Interviewer: The target is head decoration protein D, with this sequence: MKTEFSVLNISAGSEPLPTMTGHIAAGQGQLAARTPLMLGADASAGKLVKWDGTAGTAVTMTVGAVDATTAKTAPVHKSGCINAAAVAWPETVLTMEAKRAGFLGSPISIEEVK

The starting binder is an antibody Fv: VH: QVQLQESGPGLVKPSETLSLTCTVSGFSLGYYNIHWVRQAPGKGLEWLGVIFRRGKTAYNTPFTSRLTISVDTSKNQFSLKLSSVTAADTAVYYCARQYHPGFDHWGQGTLVTVSS VL: EIVLTQSPDFQSVTPKEKVTITCRASQSVGRNLHWYQQKPDQSPKLLIKHASTLESGIPSRFSGSGSGTDFTLTINSLEAEDAATYYCQQSANLPLTFGQGTKLEIK

Predicted structure:
């Protein structure tokens, strides 16, 4: 299989992927491009934090890399069908079922590009 | 204060549809997933399904043909309908809220008995 | 479907002793494993979330550990009020599943 990155490598659909401004909580560290994010709790309420792998709780992902050691505003994906291969999944999220399930509560869907 | 409260008939005849309502207060529906879990008398917890924020649903495999979970956001109410019930569907039925990991608030539960 | 198997099914325990309950998953759930306490005629109550994070209001004698497939709930110094049934639950994959439960009774 060719490993070359193409214009559709991030998208699993035919349409451009819309973005919006995300408000990322402090203490998230270095976030790679397309790191899944969830809603923060407690001190992080109203902000985005790294997704913990819980089914149905991922809401978006970073567009590019973000240094969220301190609180940041940054582009995040608003919606769309995203290529699972382009996402920086947590190490413990291994199956396509778990990857899709993460985003079932969001306007983002996850699929493999063939 | 977060509250969830199940209500519905306590007795349902075999082959009929069990219909329950979960009325919620103290939180915004747009941020939380709502799960249904049941517990047969003397048995463990069985996950039935979920309605995610934004309205998508997922059901446990044995229930995919019989179970419908829905929401009426104007009334802060979630509904469960389970068709074609048998005695095996006798259980306490719970609704539960999920924000992040785990189900942090549960209703008190309502017993449904399926009997002729 | 991910099966969670708890051990033991039942344990009779002396107050002040340390109690250990295990939960084994049929495949890795990472840290997406949660523990609930259920007392007779009550709803389940979340104790431990994300394998080891204590829920607000839960006494510090409760702790959780593990990742992947093997998880442990520990009650460090059992109190009489801890007599209950304990369930593990995974949220890594649909369908969500619970362990069969572990009933603790006081000797």
């Amino acid at each position: 299989m060719k490993t070359e990155f193409s214009v559709l490598n991030i998208s699993a659909g035919s349409e451009p992927l819309p973005t919006m401004t995300g408000h990322i909580a402090a203490g998230q560290g270095q976030l790679a491009a397309r790191t899944p994010l969830m809603l923060g709790a407690d001190a992080s309420a109203g902000k985005l934090v790294k997704w913990d792998g819980t089914a149905g709780t991922a809401v978006t992902m970073t567009v590019g890399a973000v240094d969220a050691t301190t609180a940041k505003t940054a582009p995040v994906h608003k919606s769309g069908c995203i290529n699972a291969a382009a996402v920086a999944w947590p190490e413990t999220v291994l199956t396509m079922e778990a990857k899709r399930a993460g985003f079932l509560g969001s306007p983002i869907s996850i699929e493999e590009v063939k | 204060q977060v509250q969830l409260q199940e209500s519905g008939p306590g007795l349902v005849k075999p082959s009929e549809t069990l219909s329950l309502t979960c009325t919620v207060s103290g939180f915004s529906l747009g941020y939380y997933n709502i799960h249904w879990v049941r517990q047969a008398p003397g048995k463990g917890l069985e996950w039935l399904g979920v309605i995610f924020r934004r309205g998508k649903t997922a059901y446990n495999t044995p229930f995919t043909s019989r179970l419908t979970i829905s929401v009426d956001t104007s009334k802060n109410q979630f509904s469960l309908k389970l068709s074609s019930v048998t005695a095996a569907d006798t259980a306490v039925y719970y609704c539960a809220r999920q924000y992040h990991p785990g189900f942090d608030h549960w209703g008190q539960g309502t017993l449904v008995t399926v009997s002729s | 479907e991910i099966v969670l198997t708890q051990s033991p099914d039942f344990q009779s325990v002396t107050p002040k002793e340390k109690v250990t309950i295990t939960c084994r998953a049929s495949q890795s759930v990472g840290r997406n494993l949660h523990w609930y306490q259920q007392k007779p005629d009550q709803s389940p109550k979340l104790l431990i979330k994300h394998a080891s994070t204590l829920e607000s209001g839960i006494p510090s004698r409760f702790s959780g550990s593990g990742s992947g497939t093997d998880f442990t709930l520990t009650i460090n110094s059992l109190e009489a009020e801890d007599a209950a049934t304990y369930y593990c639950q995974q949220s890594a994959n649909l369908p969500l599943t619970f362990g069969q439960g572990t009933k603790l009774e006081i000797k």

Where do the two meet?

Designer: Mostly on target loops. Numbering sequentially along each chain, heavy Y31, Y99 and H100 cover the target's M38 to A41, while heavy F52 and R54 lie against its L104 to P107. The target loop from D52 to G56 forms hydrogen bonds with light N32, light S91 and heavy N33, largely through its backbone. These structures are models, and every binding outcome is a prediction drawn from them, not a measurement.

Interviewer: Each round mutates the best design so far, the parent. What's the binding outcome of light N32->E?

Designer: A large predicted reduction. The asparagine, in CDR-L1, hydrogen-bonds to target T54 and the backbone of D52 and G53. Glutamate yields no reliable pose, so I can only infer that its negative charge is unwelcome beside target D52.

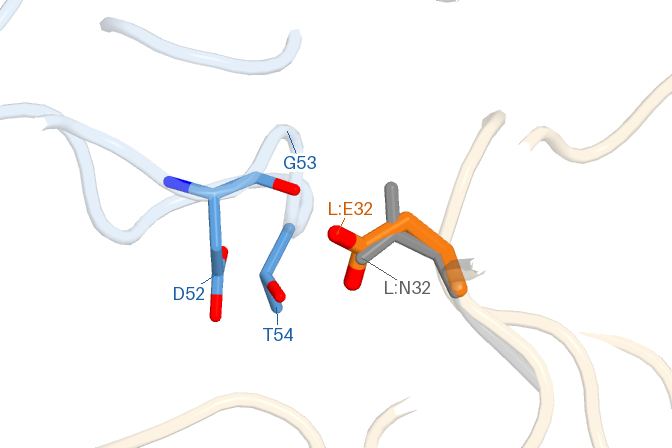
Light N32->E is overlaid on the parent's pose, with the old side chain gray, the new one orange, and target D52, G53 and T54 blue. Throughout, dashed lines are the polar contacts of just the one model drawn; the text goes by what most predictions agree on, which may be fewer bonds.

Interviewer: How should light L96->K rank against the parent?

Designer: Far below it in predicted binding. This CDR-L3 leucine only grazes target A55, and the lysine variant can't be placed with confidence. So slight a contact doesn't explain the drop, though burying a charge may be costly.

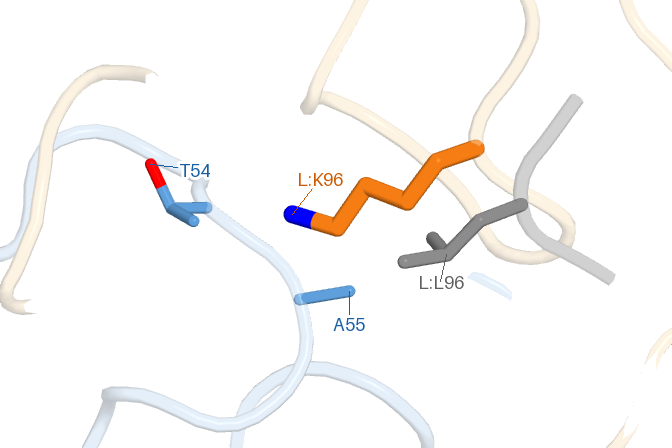
Light L96->K is shown beside target T54 and A55.

Interviewer: Is the binder improved by heavy N33->S?

Designer: It appears not; predicted binding hardly changes. The CDR-H1 asparagine hydrogen-bonds to the backbone of target G56, while the shorter serine makes no lasting contact. That bond seems dispensable. The starting design remains the parent.

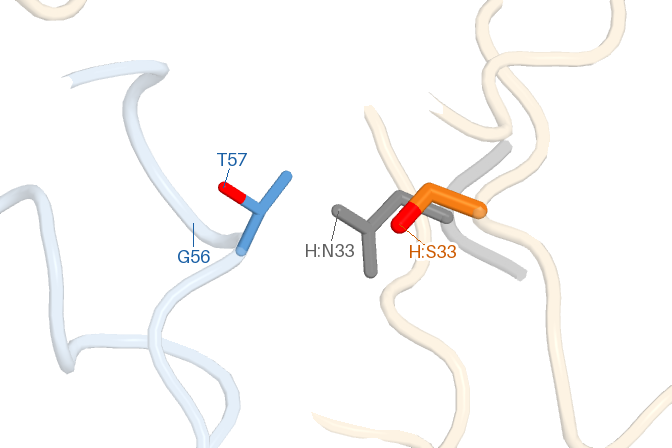
Heavy N33->S is shown with target G56 and T57.

Interviewer: What does light N32->L do to binding?

Designer: It brings a predicted improvement, and this becomes the parent. Leucine gives up the asparagine's hydrogen bonds and rests against target D52 and G53. A polar group must shed water to bond with a partner, so nonpolar packing may be the better bargain here.

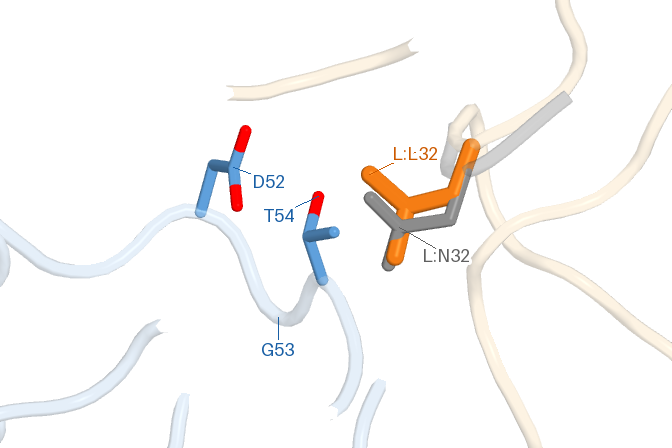
Light N32->L is shown against target D52, G53 and T54.

Interviewer: Where does light L94->F rank?

Designer: Above the parent in the predictions, so it is carried forward. Leucine at this CDR-L3 position touches target A55; phenylalanine also reaches G56 and L104. Light L32 picks up target T54 as well. The ring probably helps by spanning the gap between the target's loop and its hydrophobic L104.

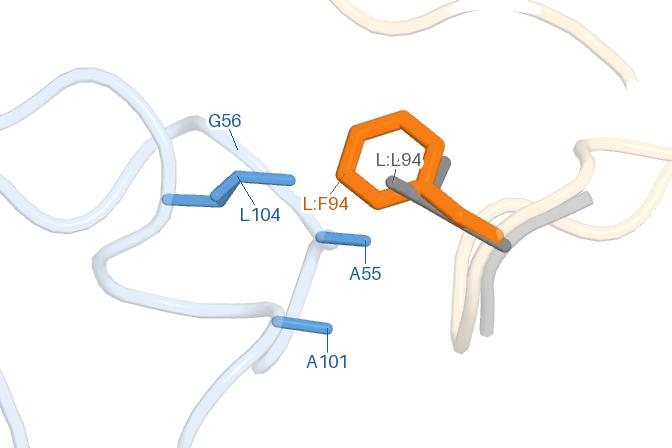
Light L94->F is shown among target A55, G56, A101 and L104.

Interviewer: Does light L32->Y improve the binder?

Designer: It appears not; computed binding worsens sharply. Leucine lies against target G53 and T54. Tyrosine contacts target D52, G53, T92 and V93, hydrogen-bonding to T92 and the D52 backbone, but light H50 loses its bond to D52. The bulky ring may disturb the fit around the loop despite touching more of the target.

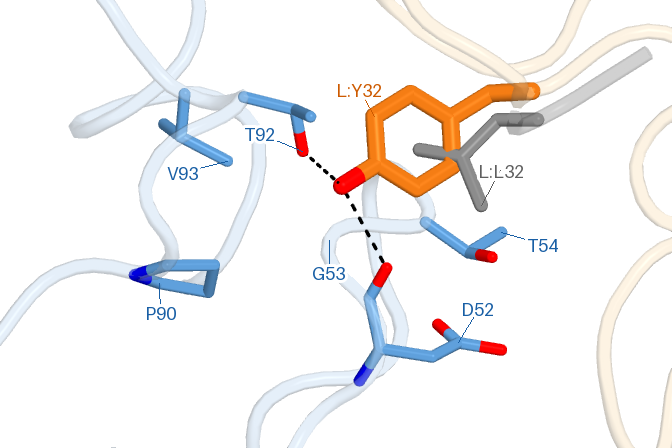
Light L32->Y is shown with target D52, G53, T54, T92 and V93.

Interviewer: What's the outcome of the reversal, light L32->N?

Designer: A reduction in predicted binding. Asparagine touches target G53 and bonds to its backbone but lacks leucine's contact with T54. Meanwhile, light H50 shifts its hydrogen bond to the backbone of target D52. Leucine's advantage holds with light F94 present, so it stays.

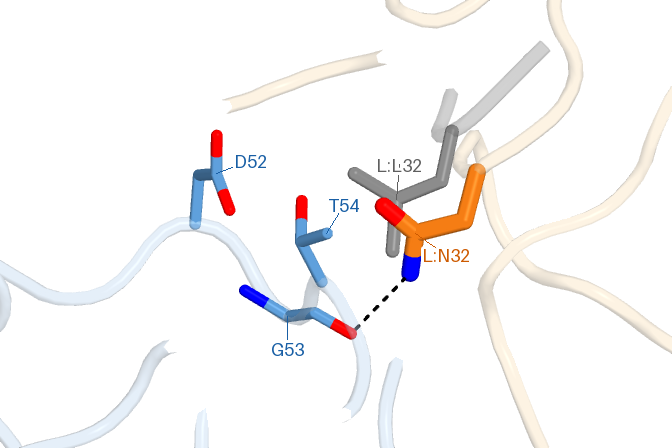
Light L32->N is shown beside target D52, G53 and T54.

Interviewer: How does light L32->E compare with the parent?

Designer: It is predicted to fall far below. Leucine's packing against target G53 and T54 gives way to a complex too uncertain to interpret. Glutamate fares badly whether it replaces asparagine or leucine, which fits repulsion from target D52 and nearby backbone oxygens.

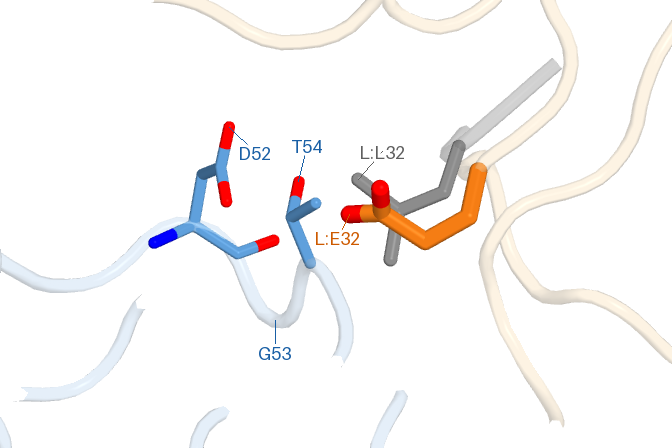
Light L32->E is overlaid on the parent's pose near target D52, G53 and T54.

Interviewer: Is heavy K56->F an improvement?

Designer: Apparently not; modelled binding weakens. Both side chains at this CDR-H2 position touch target G105, while heavy R53 loses contact with target V59 in the variant. The ring finds no new partner, but the contacts give no clear cause for the decline.

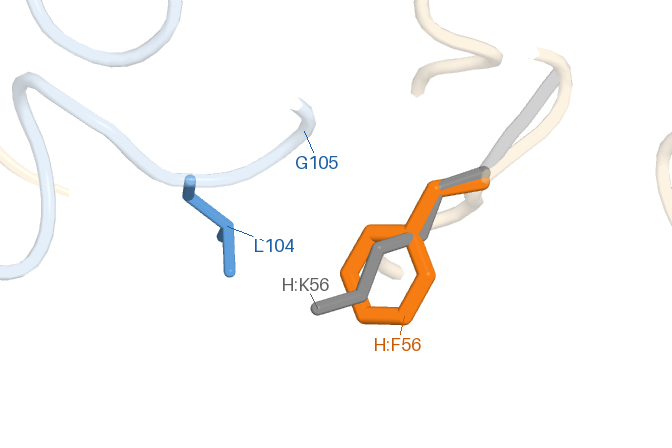
Heavy K56->F is shown next to target L104 and G105.

Interviewer: What happens to binding with heavy F52->Y?

Designer: It is predicted to drop. The CDR-H2 phenylalanine sits against target G56, L104 and G105. Tyrosine keeps the glycines but loses L104, and heavy R53 again leaves target V59. The added hydroxyl plausibly nudges the ring off its hydrophobic partner.

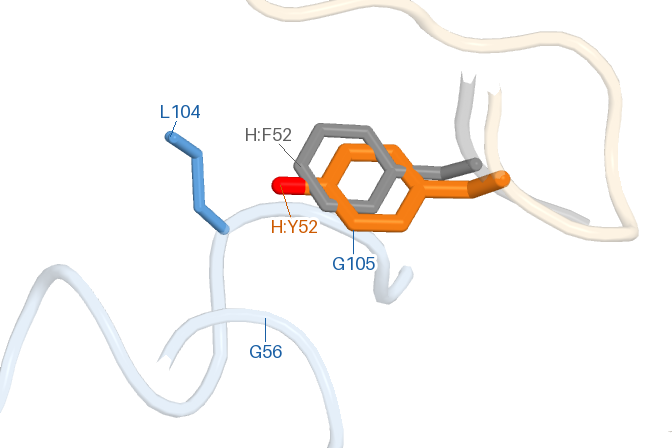
Heavy F52->Y is shown with target G56, L104 and G105.

Interviewer: How should heavy R53->P be ranked?

Designer: Level with the parent in predicted binding, so it isn't kept. This CDR-H2 arginine leans on target L39 and V59, whereas proline has no consistent contact. Those contacts seem to matter little, which cautions against blaming earlier declines on losing V59.

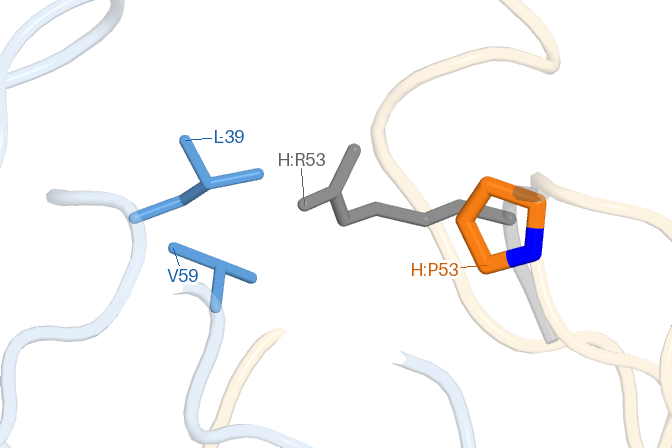
Heavy R53->P is shown near target L39 and V59.

Interviewer: Does light H50->Y help?

Designer: It appears not; the prediction is about the same, and histidine stays. Either ring at this CDR-L2 position lies against target D52 and hydrogen-bonds to it, so tyrosine seems to do the same job. Light L32 loses touch with target T54 at no evident net cost.

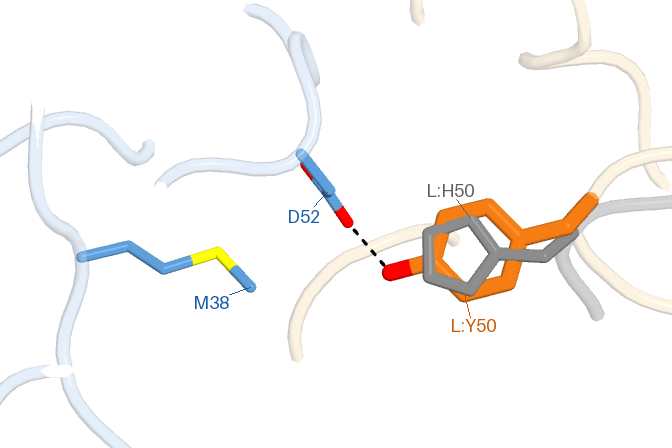
Light H50->Y is shown with target M38 and D52.

Interviewer: What's the binding outcome of heavy Y99->E?

Designer: A predicted improvement, making this the new parent. Both residues at this CDR-H3 position contact target A41. Heavy Y31 gains a hydrogen bond to the backbone of target G40, and heavy R53 loses target V59. Yet glutamate sits near target D42, where like charges should repel, so the contacts don't readily explain the gain.

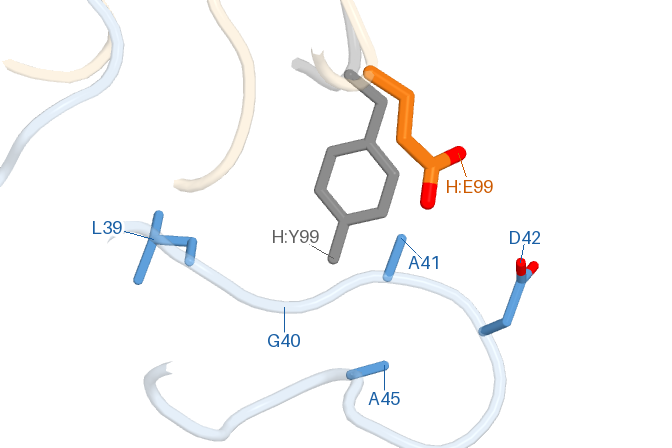
Heavy Y99->E is shown beside target G40, A41 and D42.

Interviewer: Where does light N93->L stand against that parent?

Designer: Level with it, as computed, so it isn't adopted. The CDR-L3 asparagine touches E97 on a target helix, and leucine extends to A98. However, light F94 loses target A101, and heavy Y31 loses its bond to target G40. These shifts may cancel, or each may be minor.

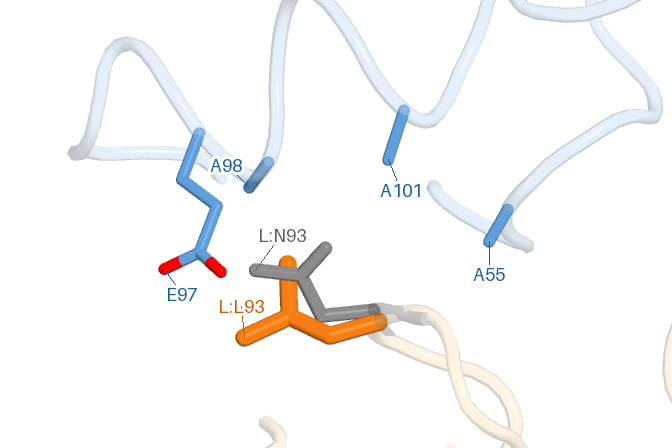
Light N93->L is shown with target E97, A98 and A101.

Interviewer: Is the binder better with light G30->A?

Designer: Seemingly not; expected binding holds steady, and glycine stays. The added methyl turns a glancing CDR-L1 contact with target T92 into packing, while light F94 slips off target A101. Extra contact here appears to buy little.

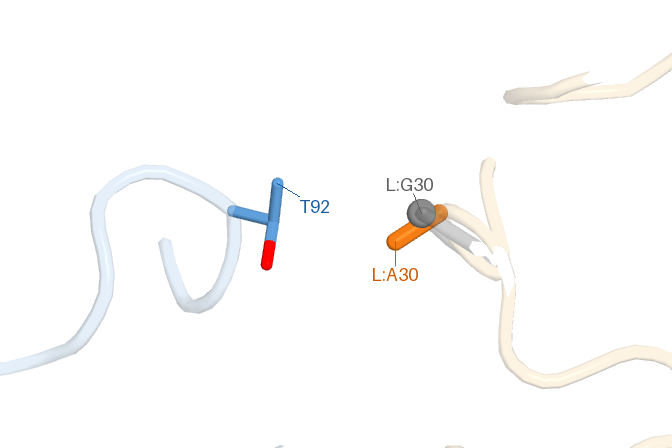
Light G30->A is shown next to target T92.

Interviewer: What comes of light F94->L?

Designer: A predicted reduction. Phenylalanine covers target A55, G56, A101 and L104; leucine retains only A55. Heavy K56 also loses target G105, and light L32 loses target T54. This suggests that the ring both supplies packing and helps seat the surrounding interface, and it stays.

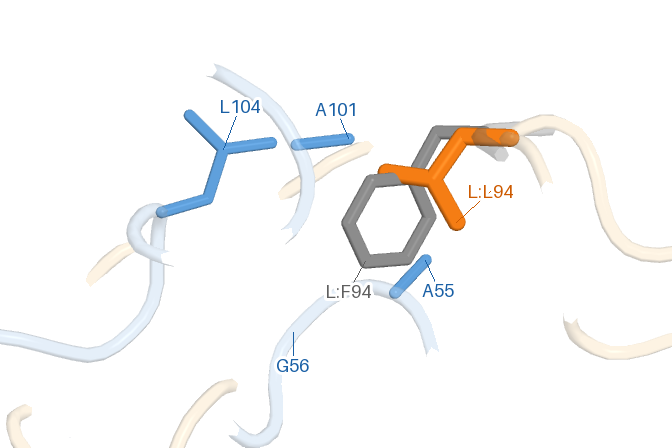
Light F94->L is shown among target A55, G56, A101 and L104.

Interviewer: How does heavy Y31->F rank?

Designer: Level with the parent in the predictions, so tyrosine remains. From CDR-H1, it contacts target L39 and G46 and hydrogen-bonds to the backbone of G40 and G46. Phenylalanine, lacking the hydroxyl, merely brushes L39. The G40 bond is therefore an unlikely explanation for the benefit of heavy E99.

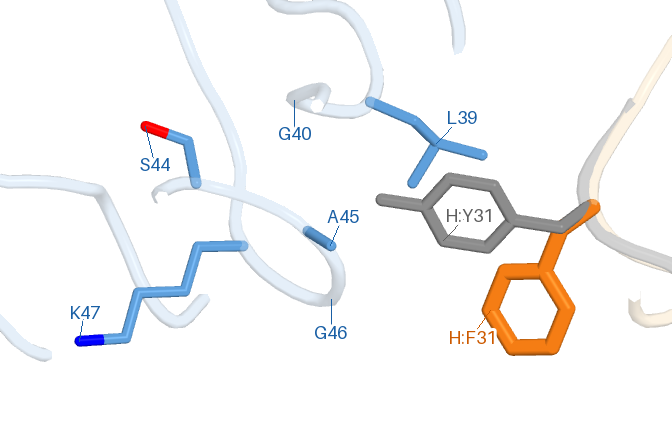
Heavy Y31->F is shown with target L39, G40 and G46.

Interviewer: Is the binder improved by heavy E99->K?

Designer: It appears not; predicted binding is much the same, and glutamate is retained. Lysine keeps the contact with target A41 and replaces the like-charge pairing at D42 with a salt bridge. Since opposite charges fare alike, the earlier gain may come from exchanging tyrosine's ring for a flexible polar side chain.

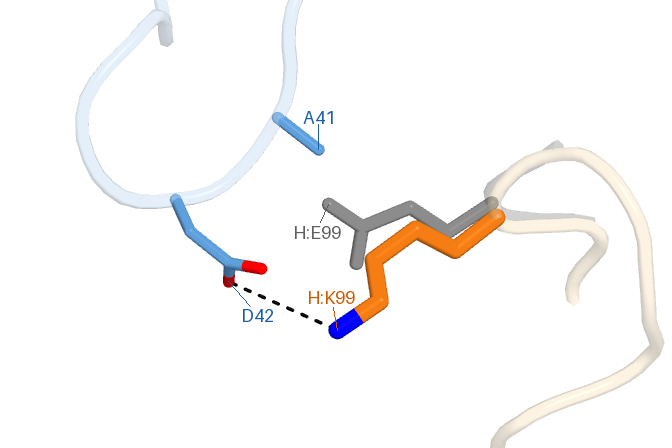
Heavy E99->K is shown beside target A41 and D42.

Interviewer: Which design comes out best overall?

Designer: The one carrying light N32->L, light L94->F and heavy Y99->E. It is predicted to bind far better than the start, with a confidently modelled interface. Its sequence is: VH: QVQLQESGPGLVKPSETLSLTCTVSGFSLGYYNIHWVRQAPGKGLEWLGVIFRRGKTAYNTPFTSRLTISVDTSKNQFSLKLSSVTAADTAVYYCARQEHPGFDHWGQGTLVTVSS VL: EIVLTQSPDFQSVTPKEKVTITCRASQSVGRLLHWYQQKPDQSPKLLIKHASTLESGIPSRFSGSGSGTDFTLTINSLEAEDAATYYCQQSANFPLTFGQGTKLEIK

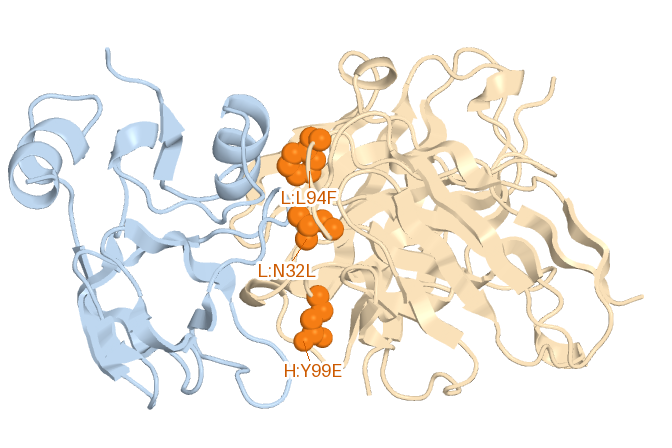
The final complex is shown with the target pale blue, the binder pale orange, and side chains that differ from the start as orange spheres.

Interviewer: So what does this target want from a binder?

Designer: The predictions favor well-fitted nonpolar packing around the target's D52 to G56 loop and L104. That means leucine at light 32 and phenylalanine at both light 94 and heavy 52. At heavy 99, beside target A41, they favor glutamate over tyrosine, with lysine doing about as well as glutamate. At light 50, either histidine or tyrosine can supply the hydrogen bond to target D52. Heavy 31, 33 and 53 and light 30 and 93 tolerate the mutations tried, without predicted gain.

They weigh most heavily against glutamate or tyrosine at light 32 and lysine at light 96. They also disfavor asparagine at light 32, leucine at light 94, tyrosine at heavy 52 and phenylalanine in place of heavy K56. On this surface, a side chain's size and fit seem a better guide to predicted binding than an added hydrogen bond or salt bridge.